# A nanobody against nucleoid-associated protein KTR9_0362

Target, KTR9_0362 from Actinomycetes (possibly one domain): MAGLLAQAQQMQEKLLSAQNEIAATEVVGSAGNGLVTVTGNGTGEVTAVTIDPKVVDPDDVETLQDLLLGALADLSEKREQLASEKMGPLAGGLGGGLPGLGG

Starting nanobody, numbered sequentially along the chain: QVQLVESGGGLVQPGGSLRLSCAASGFTISSGLMSWVRQAPGEGFEWVSSILRSGRIIDGDSAKGRFTTSRDDAKNTLYLQMSNLQPEDTGVYYCATPRRRSPGRNRESWGQGTQVTVSS

Modelled complex:
Amino acid sequence: MAGLLAQAQQMQEKLLSAQNEIAATEVVGSAGNGLVTVTGNGTGEVTAVTIDPKVVDPDDVETLQDLLLGALADLSEKREQLASEKMGPLAGGLGGGLPGLGG
Amino acid sequence: QVQLVESGGGLVQPGGSLRLSCAASGFTISSGLMSWVRQAPGEGFEWVSSILRSGRIIDGDSAKGRFTTSRDDAKNTLYLQMSNLQPEDTGVYYCATPRRRSPGRNRESWGQGTQVTVSS
Repeated sequence: MAGLLAQAQQMQEKLLSAQNEIAATEVVGSAGNGLVTVTGNGTGEVTAVTIDPKVVDPDDVETLQDLLLGALADLSEKREQLASEKMGPLAGGLGGGLPGLGG
Repeated sequence: QVQLVESGGGLVQPGGSLRLSCAASGFTISSGLMSWVRQAPGEGFEWVSSILRSGRIIDGDSAKGRFTTSRDDAKNTLYLQMSNLQPEDTGVYYCATPRRRSPGRNRESWGQGTQVTVSS
């Protein structure tokens, strides 16, 4: 009984640490081999956008829109990969019931 | 269905020239950004150039001064004119376009590629 409680508390501390590490990690999504990039943290906040001036054309807004959507999608995939890498080992310890990862 | 078919690759000697073609079907090639990308043996993909809807060209470092990208809207075909080819230009050359509409997460459409080999 006491040993199970200590293991549960230790696992809870590891989960919190992993969540804090994810939140502090910068992730960059890109499209067009860097013509547009978006930067965010592991909590879902977008903190920066870069756009190559060569794709800024008032007569072709659709190209920029496509690149932004692509960069945002790439950011989302990299966030999922980060979460899986940090939380995957811990999921096995809790029987796969981690909130946030099950979505 | 979107299809991209590259052609025009082959074996050339150093200093030689090739013209690659990318025939598109299932969409209008001038409706979005088109790119040339290459992959050397055992390496990752390297961006070569892009042409915007407007016709503006953006060249990567490997293309500057040697390669010319163009588009024939009537033939729905993208071209890469390569000159002064060197052994480091060896690889498979692909054309690609971003796609935003596919629910199956197909964000880019790529052709099968055409092999370019520069060797004595």

All structures and outcomes here are computed predictions, with no lab measurement behind them.

## CDR3 and the target helix

Trial 1 changes the binder's arginine 107 to asparagine. The starting design has no dependable pose, so Arg107 has no known partner. The predicted outcome for engagement of the target is essentially no change. The variant has no dependable pose either, and Arg107 stays.

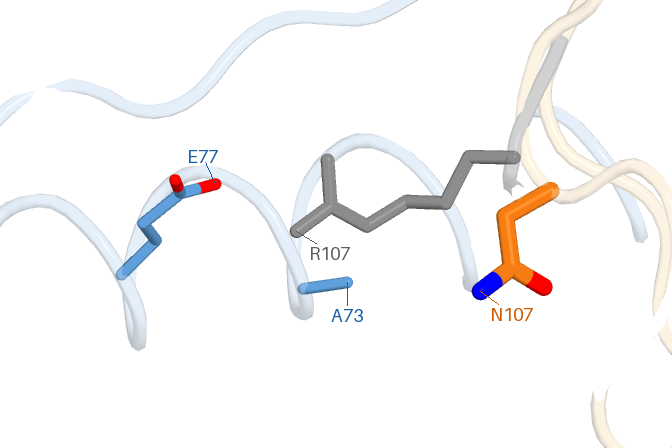
Arginine 107 to asparagine near target Ala73 and Glu77, with the old side chain gray, the new one orange and target residues blue. Dashes in these pictures mark polar contacts in a single prediction; the description keeps to bonds found in a majority of the models.

Trial 2 changes proline 98 to leucine, again with no earlier contacts to go on. According to the structural model, this increases binding, and the variant becomes the running best. Leu98 rests against Asp66 and Leu67 in a target helix. Its longer nonpolar side chain probably supplies an anchor, though removing proline also frees the loop's backbone.

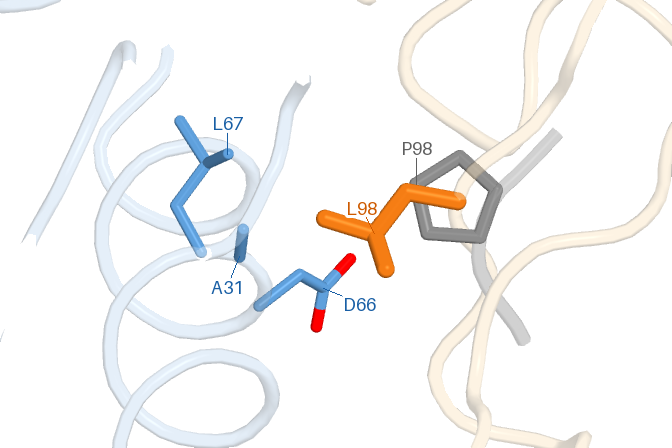
Proline 98 to leucine, with target Ala31, Asp66 and Leu67.

## CDR2, the acidic patch and the neighboring leucines

Trial 3 changes arginine 53 to leucine and arginine 56 to serine. Arg53 lies against target Asp60 and Glu62, with a backbone hydrogen bond to the first and a salt bridge to the second. Arg56 pairs with target Asp57 and hydrogen-bonds to the backbone of target Lys54 and Val56. If these changes are made, the binder is expected to bind far worse, so both are dropped. The pose becomes unreliable, plausibly because two positive charges facing an acidic surface disappear together.

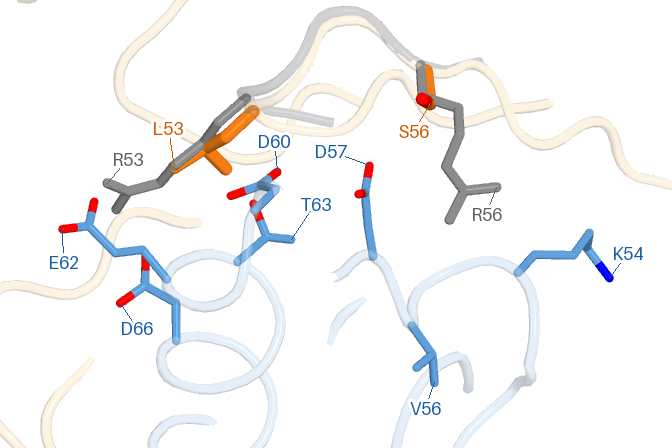
Arginine 53 to leucine and arginine 56 to serine, laid onto the earlier pose, with target Asp57, Asp60 and Glu62.

Trial 4 changes leucine 33 to glutamine and leucine 98 to glycine. Leu33 in CDR1 touches target Thr63, and Leu98 touches target Asp66 and Leu67. The predicted outcome is a loss, and both leucines stay. No clear pose emerges. One polar replacement and one deleted side chain likely strip nonpolar cover from the helix, in unknown shares.

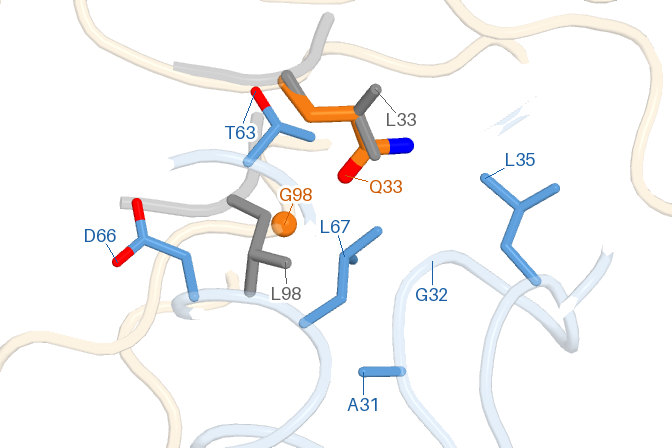
Leucine 33 to glutamine and leucine 98 to glycine, with target Thr63, Asp66 and Leu67.

Trial 5 changes arginine 53 to lysine and glycine 104 to threonine. Arg53 contacts target Asp60 and Glu62, while Gly104 has no steady partner. The model predicts increased binding, and both changes enter the running best. Lys53 forms salt bridges with target Glu62 and Asp66, and backbone hydrogen bonds with target Asp60 and Thr63. The binder's Leu52 now meets target Thr63, and its Ser54 shifts a hydrogen bond from target Asp57 to Asp60. Thr104 finds no steady partner, so a better-seated lysine is the likelier cause, though it is not tested alone.

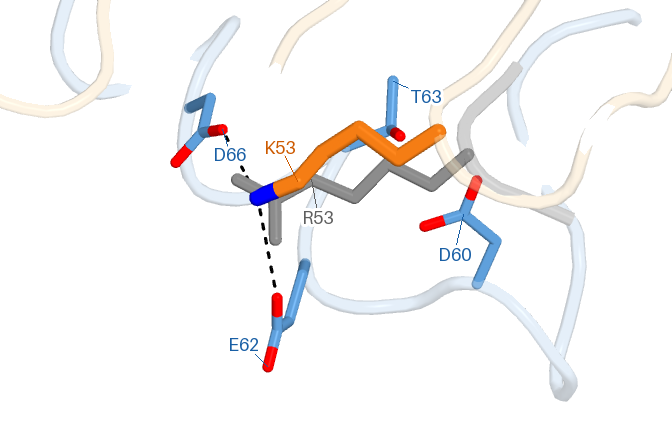
Arginine 53 to lysine, with target Asp60, Glu62, Thr63 and Asp66.

Trial 6 changes leucine 52 to valine, isoleucine 58 to proline and leucine 98 to isoleucine. On the target, Leu52 touches Thr63, Ile58 touches Leu35 and Lys54, and Leu98 touches Asp66 and Leu67. With these changes the binder is expected to bind far worse, and none is kept. The pose is no longer trustworthy. Proline may distort CDR2, and side chains that branch near the backbone may fit the leucine sites poorly.

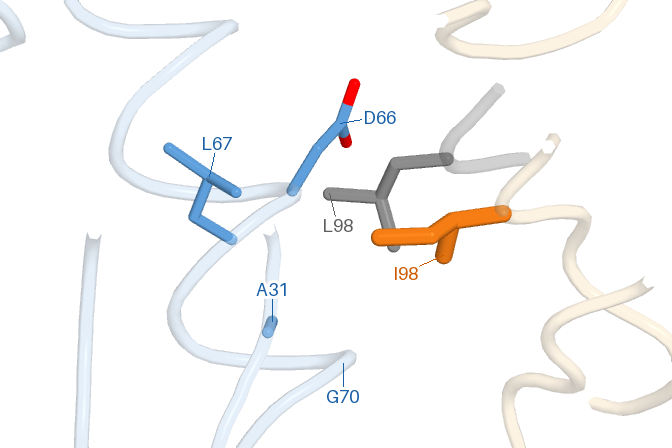
Leucine 98 to isoleucine, with target Ala31, Asp66, Leu67 and Gly70.

Trial 7 changes arginine 56 to isoleucine and leucine 98 to histidine. Arg56 engages target Asp57 and the backbone of target Lys54, and Leu98 covers target Asp66 and Leu67. The computed outcome is a large loss, leaving the running best as it is. The model finds no convincing pose. Isoleucine cannot make arginine's polar bonds and histidine is more polar than leucine, so either could be responsible.

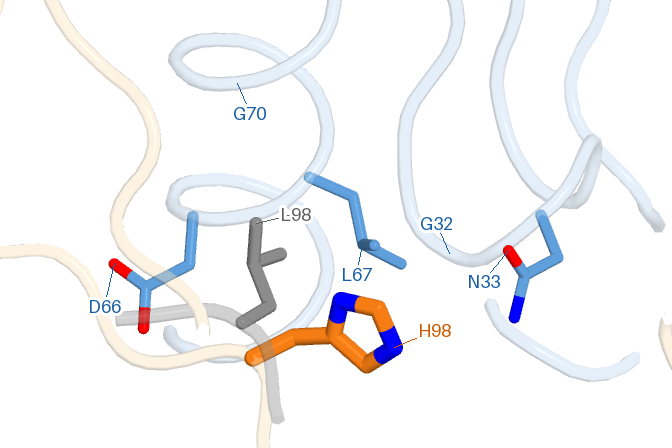
Leucine 98 to histidine, with target Asn33, Asp66 and Leu67.

## The loop around target Lys54 and the helix around Asp66

Trial 8 changes isoleucine 58 to alanine and asparagine 106 to valine. Ile58 lies against target Leu35 and Lys54, while Asn106 has no lasting contact. According to the model, the pair increases binding, giving a new running best. Ala58 keeps only the Lys54 contact, Val106 settles against target Asp66 and Leu69, and the binder's Leu52 reaches target Val55. The binder's Arg105 loses a salt bridge to target Glu80. Added nonpolar contact on the helix, more room for CDR2, or both could explain the gain.

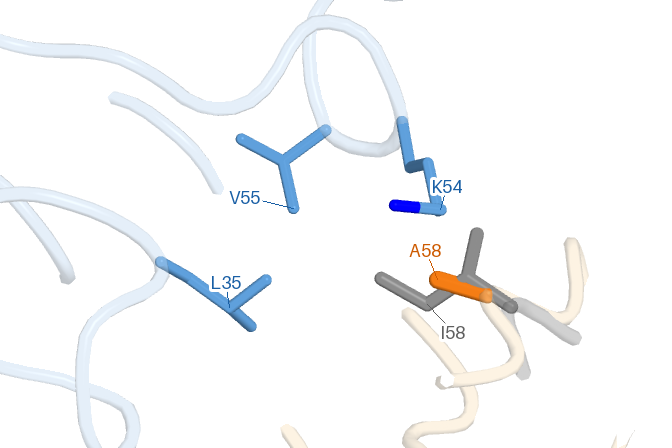
Isoleucine 58 to alanine, with target Leu35, Lys54 and Val55.

Trial 9 changes alanine 58 to threonine and arginine 100 to histidine. Ala58 touches target Lys54, and Arg100 forms a salt bridge with target Asp66. If both are made, the binder is predicted to bind far worse, so neither is carried forward. Thr58 only grazes Lys54, and His100 offers Asp66 a hydrogen bond in place of the salt bridge. The lost charge is a plausible cause, although the threonine may contribute.

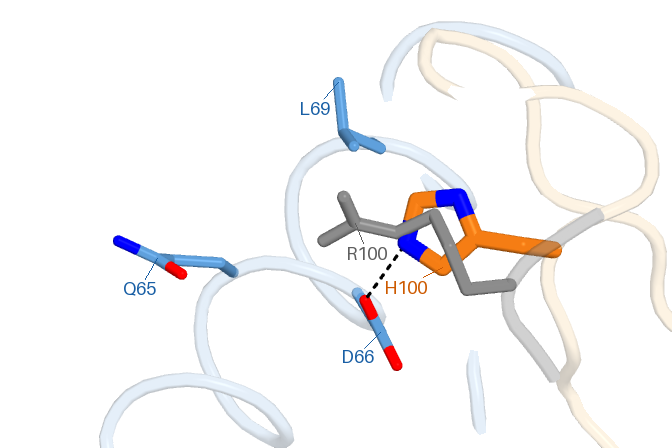
Arginine 100 to histidine, with target Gln65, Asp66 and Leu69.

Trial 10 changes arginine 56 to lysine. Arg56 forms a salt bridge with target Asp57 and a hydrogen bond with the backbone of target Val56. The predicted outcome is about the same engagement, and the running best keeps arginine. Lys56 still lies against Asp57, without the salt bridge, and bonds to the backbone of target Lys54. A long, positive hydrogen-bond donor seems to suffice here.

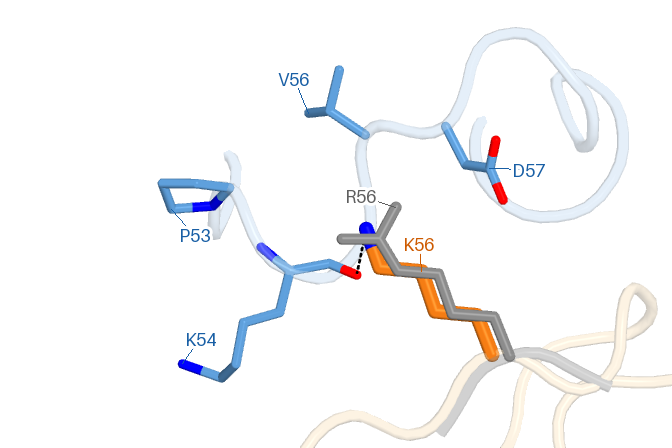
Arginine 56 to lysine, with target Lys54, Val56 and Asp57.

Trial 11 changes glycine 32 to alanine, serine 54 to histidine and arginine 101 to valine. Only Ser54 has a steady partner, hydrogen-bonding to target Asp60 through both side chain and backbone. The model indicates increased binding, and all three join the running best. His54 keeps the backbone bond to Asp60 and adds a bond to the backbone of target Asp59, while Ala32 and Val101 make no steady contact. The binder's Arg100 now lies along target Asp66 and Leu69, although its Lys53 and Arg56 lose salt bridges to target Glu62 and Asp57. The histidine may help directly, or the other two may act through loop shape.

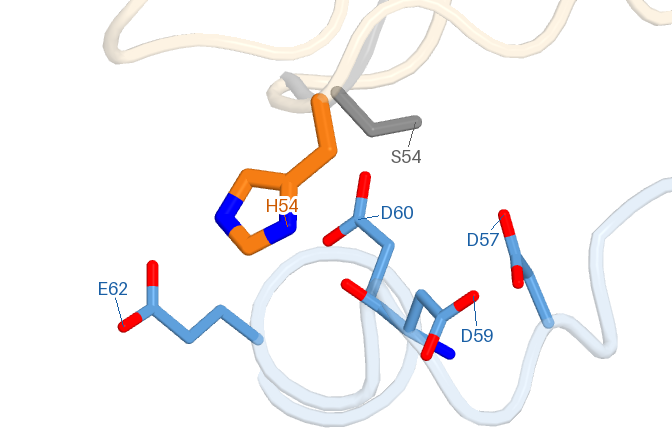
Serine 54 to histidine, with target Asp57, Asp59, Asp60 and Glu62.

## The surface around target Val55 and Thr63

Trial 12 changes leucine 52 to phenylalanine and arginine 56 to lysine. Leu52 touches target Val55 and Thr63. Arg56 lies against target Asp57 and bonds to the backbone of target Lys54 and Val56. With this pair the binder is expected to bind worse, and it is set aside. Phe52 additionally reaches target Leu35 and Lys54, but Lys56 keeps only the Lys54 bond. The binder's Leu33 loses target Thr63, and its Lys53 loses the backbone bond to target Asp60. Since Lys56 was tolerated in an earlier design, the bulky ring is the likelier cause, perhaps by displacing its neighbors.

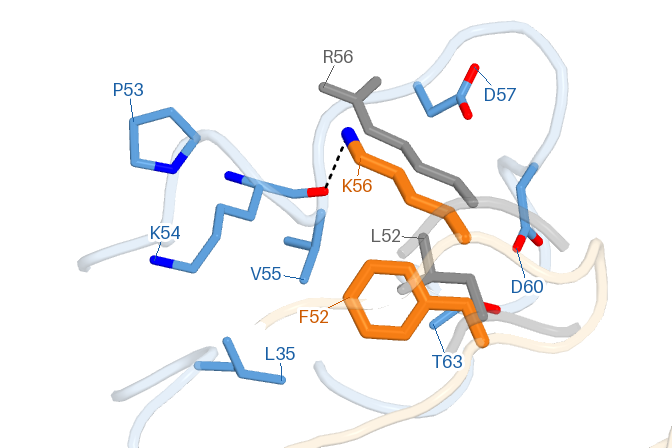
Leucine 52 to phenylalanine and arginine 56 to lysine, with target Leu35, Lys54, Val55, Asp57 and Thr63.

Trial 13 changes leucine 33 to valine, leucine 52 to serine and aspartate 59 to glutamate. Both leucines touch target Thr63, with Leu33 also on target Leu67 and Leu52 on target Val55. The binder's Asp59 just brushes target Lys54. The computed outcome is a large loss, and all three are discarded. Val33 no longer reaches Leu67, Ser52 trades its packing for a hydrogen bond to target Asp60, and Glu59 stays peripheral. The binder's Lys53 and His54 lose their backbone bonds to target Asp60 and Thr63, suggesting that the leucines help hold CDR2 in place.

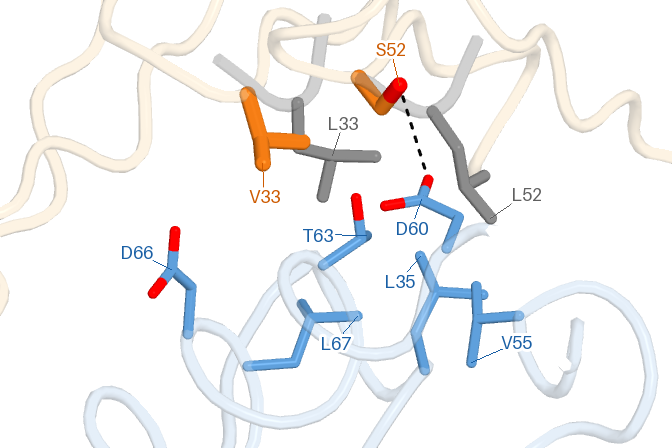
Leucine 52 to serine and leucine 33 to valine, with target Val55, Asp60, Thr63 and Leu67.

Trial 14 changes leucine 52 to lysine, arginine 56 to asparagine and threonine 104 to phenylalanine. Leu52 touches target Val55 and Thr63, Arg56 engages target Lys54, Val56 and Asp57, and Thr104 skims target Leu69. According to the model, binding decreases sharply, and the running best stands. Lys52 gains a salt bridge to target Asp57 but leaves Val55, Asn56 bonds only to Asp57, and Phe104 remains marginal. The backbone bonds of the binder's Lys53 and His54 to target Asp60 and Thr63 vanish again. New polar contacts apparently do not make up for disturbing CDR2.

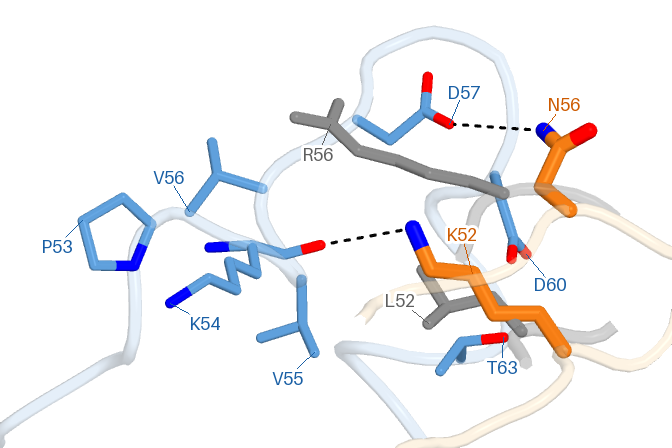
Leucine 52 to lysine and arginine 56 to asparagine, with target Lys54, Val55, Val56, Asp57 and Thr63.

Trial 15 changes leucine 33 to threonine. Leu33 spans target Thr63 and Leu67. If this single change is made, the binder is predicted to bind far worse, so leucine stays. Thr33 hardly reaches Thr63 and loses Leu67, even as the binder's Arg56 regains its salt bridge to target Asp57. The site appears to need leucine's length and nonpolar character, consistent with the earlier variants carrying glutamine or valine.

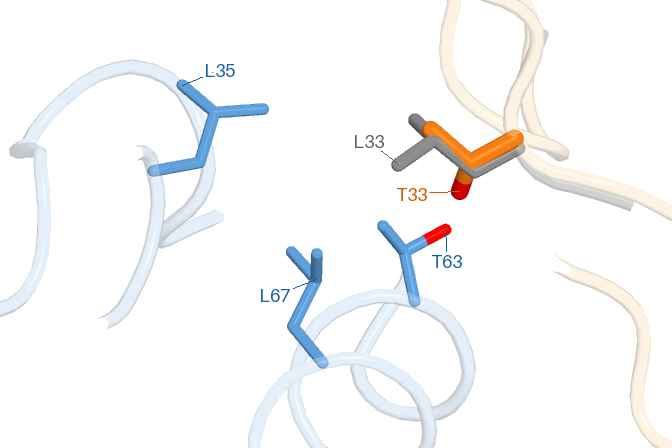
Leucine 33 to threonine, with target Leu35, Thr63 and Leu67.

Trial 16 changes serine 50 to aspartate and aspartate 59 to glutamine. These binder residues make only glancing contact, with target Leu35 and Lys54 respectively. The predicted outcome is a large loss, and neither is kept. Asp50 meets target Gly32, and Gln59 has no steady partner. The binder's Leu52, Arg56 and Ala58 lose their contacts with target Val55, Val56 and Lys54 respectively. A negative charge beside nonpolar Leu35 may shift the pose, though removing the charge near Lys54 could also matter.

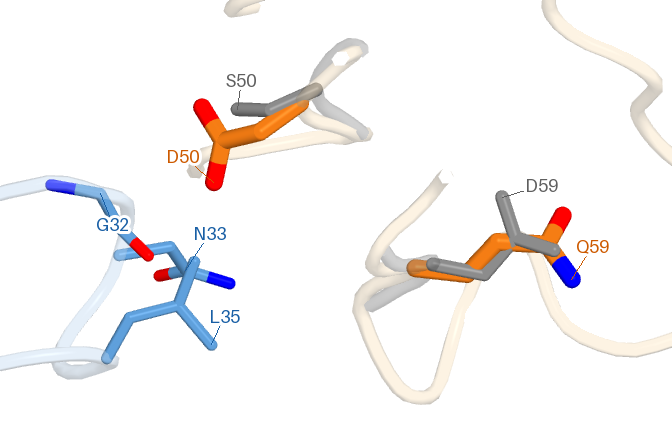
Serine 50 to aspartate and aspartate 59 to glutamine, with the old binder laid onto the new pose and target Gly32, Asn33 and Leu35 shown.

## The whole interface

The best design comes from trial 11 and carries Ala32, Lys53, His54, Ala58, Leu98, Val101, Thr104 and Val106 as its differences from the start. It is predicted to bind far better than the starting nanobody, with moderate confidence in the interface.

Its sequence: QVQLVESGGGLVQPGGSLRLSCAASGFTISSALMSWVRQAPGEGFEWVSSILKHGRIADGDSAKGRFTTSRDDAKNTLYLQMSNLQPEDTGVYYCATLRRVSPTRVRESWGQGTQVTVSS

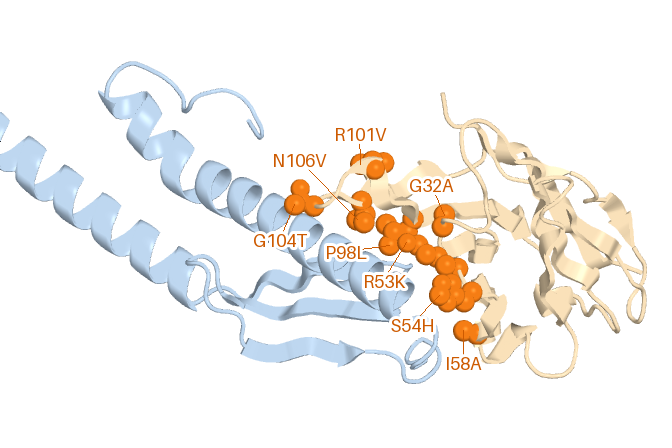
The final complex, with the target pale blue, the binder pale orange and side chains that differ from the start as orange spheres.

On the target helix from Thr63 to Leu69, the predictions favor nonpolar cover from the binder's Leu33, Leu52, Leu98 and Val106, with Leu52 also reaching target Val55. Leu33 and Leu98 have the most direct support, each from a single change. The binder's framework Trp47 adds a contact with target Leu35.

Against the acidic residues, the predictions favor long, positive side chains: the binder's Lys53 and Arg100 for target Asp66, and arginine or lysine at binder position 56 beside target Asp57. They also favor a CDR2 that keeps its backbone bonds to target Asp60 and Thr63, with His54 bonding to the backbone of target Asp59 and a small Ala58 against target Lys54.

The predictions argue against shorter or polar residues at binder positions 33 and 98, replacing Leu52, removing the positive charge at 53, 56 or 100, and placing proline at 58 or aspartate at 50. Most of these warnings come from combined changes and are tentative for any one position. An extra salt bridge or a larger contact patch does not improve predicted binding here when it comes at the cost of the existing packing and backbone bonds.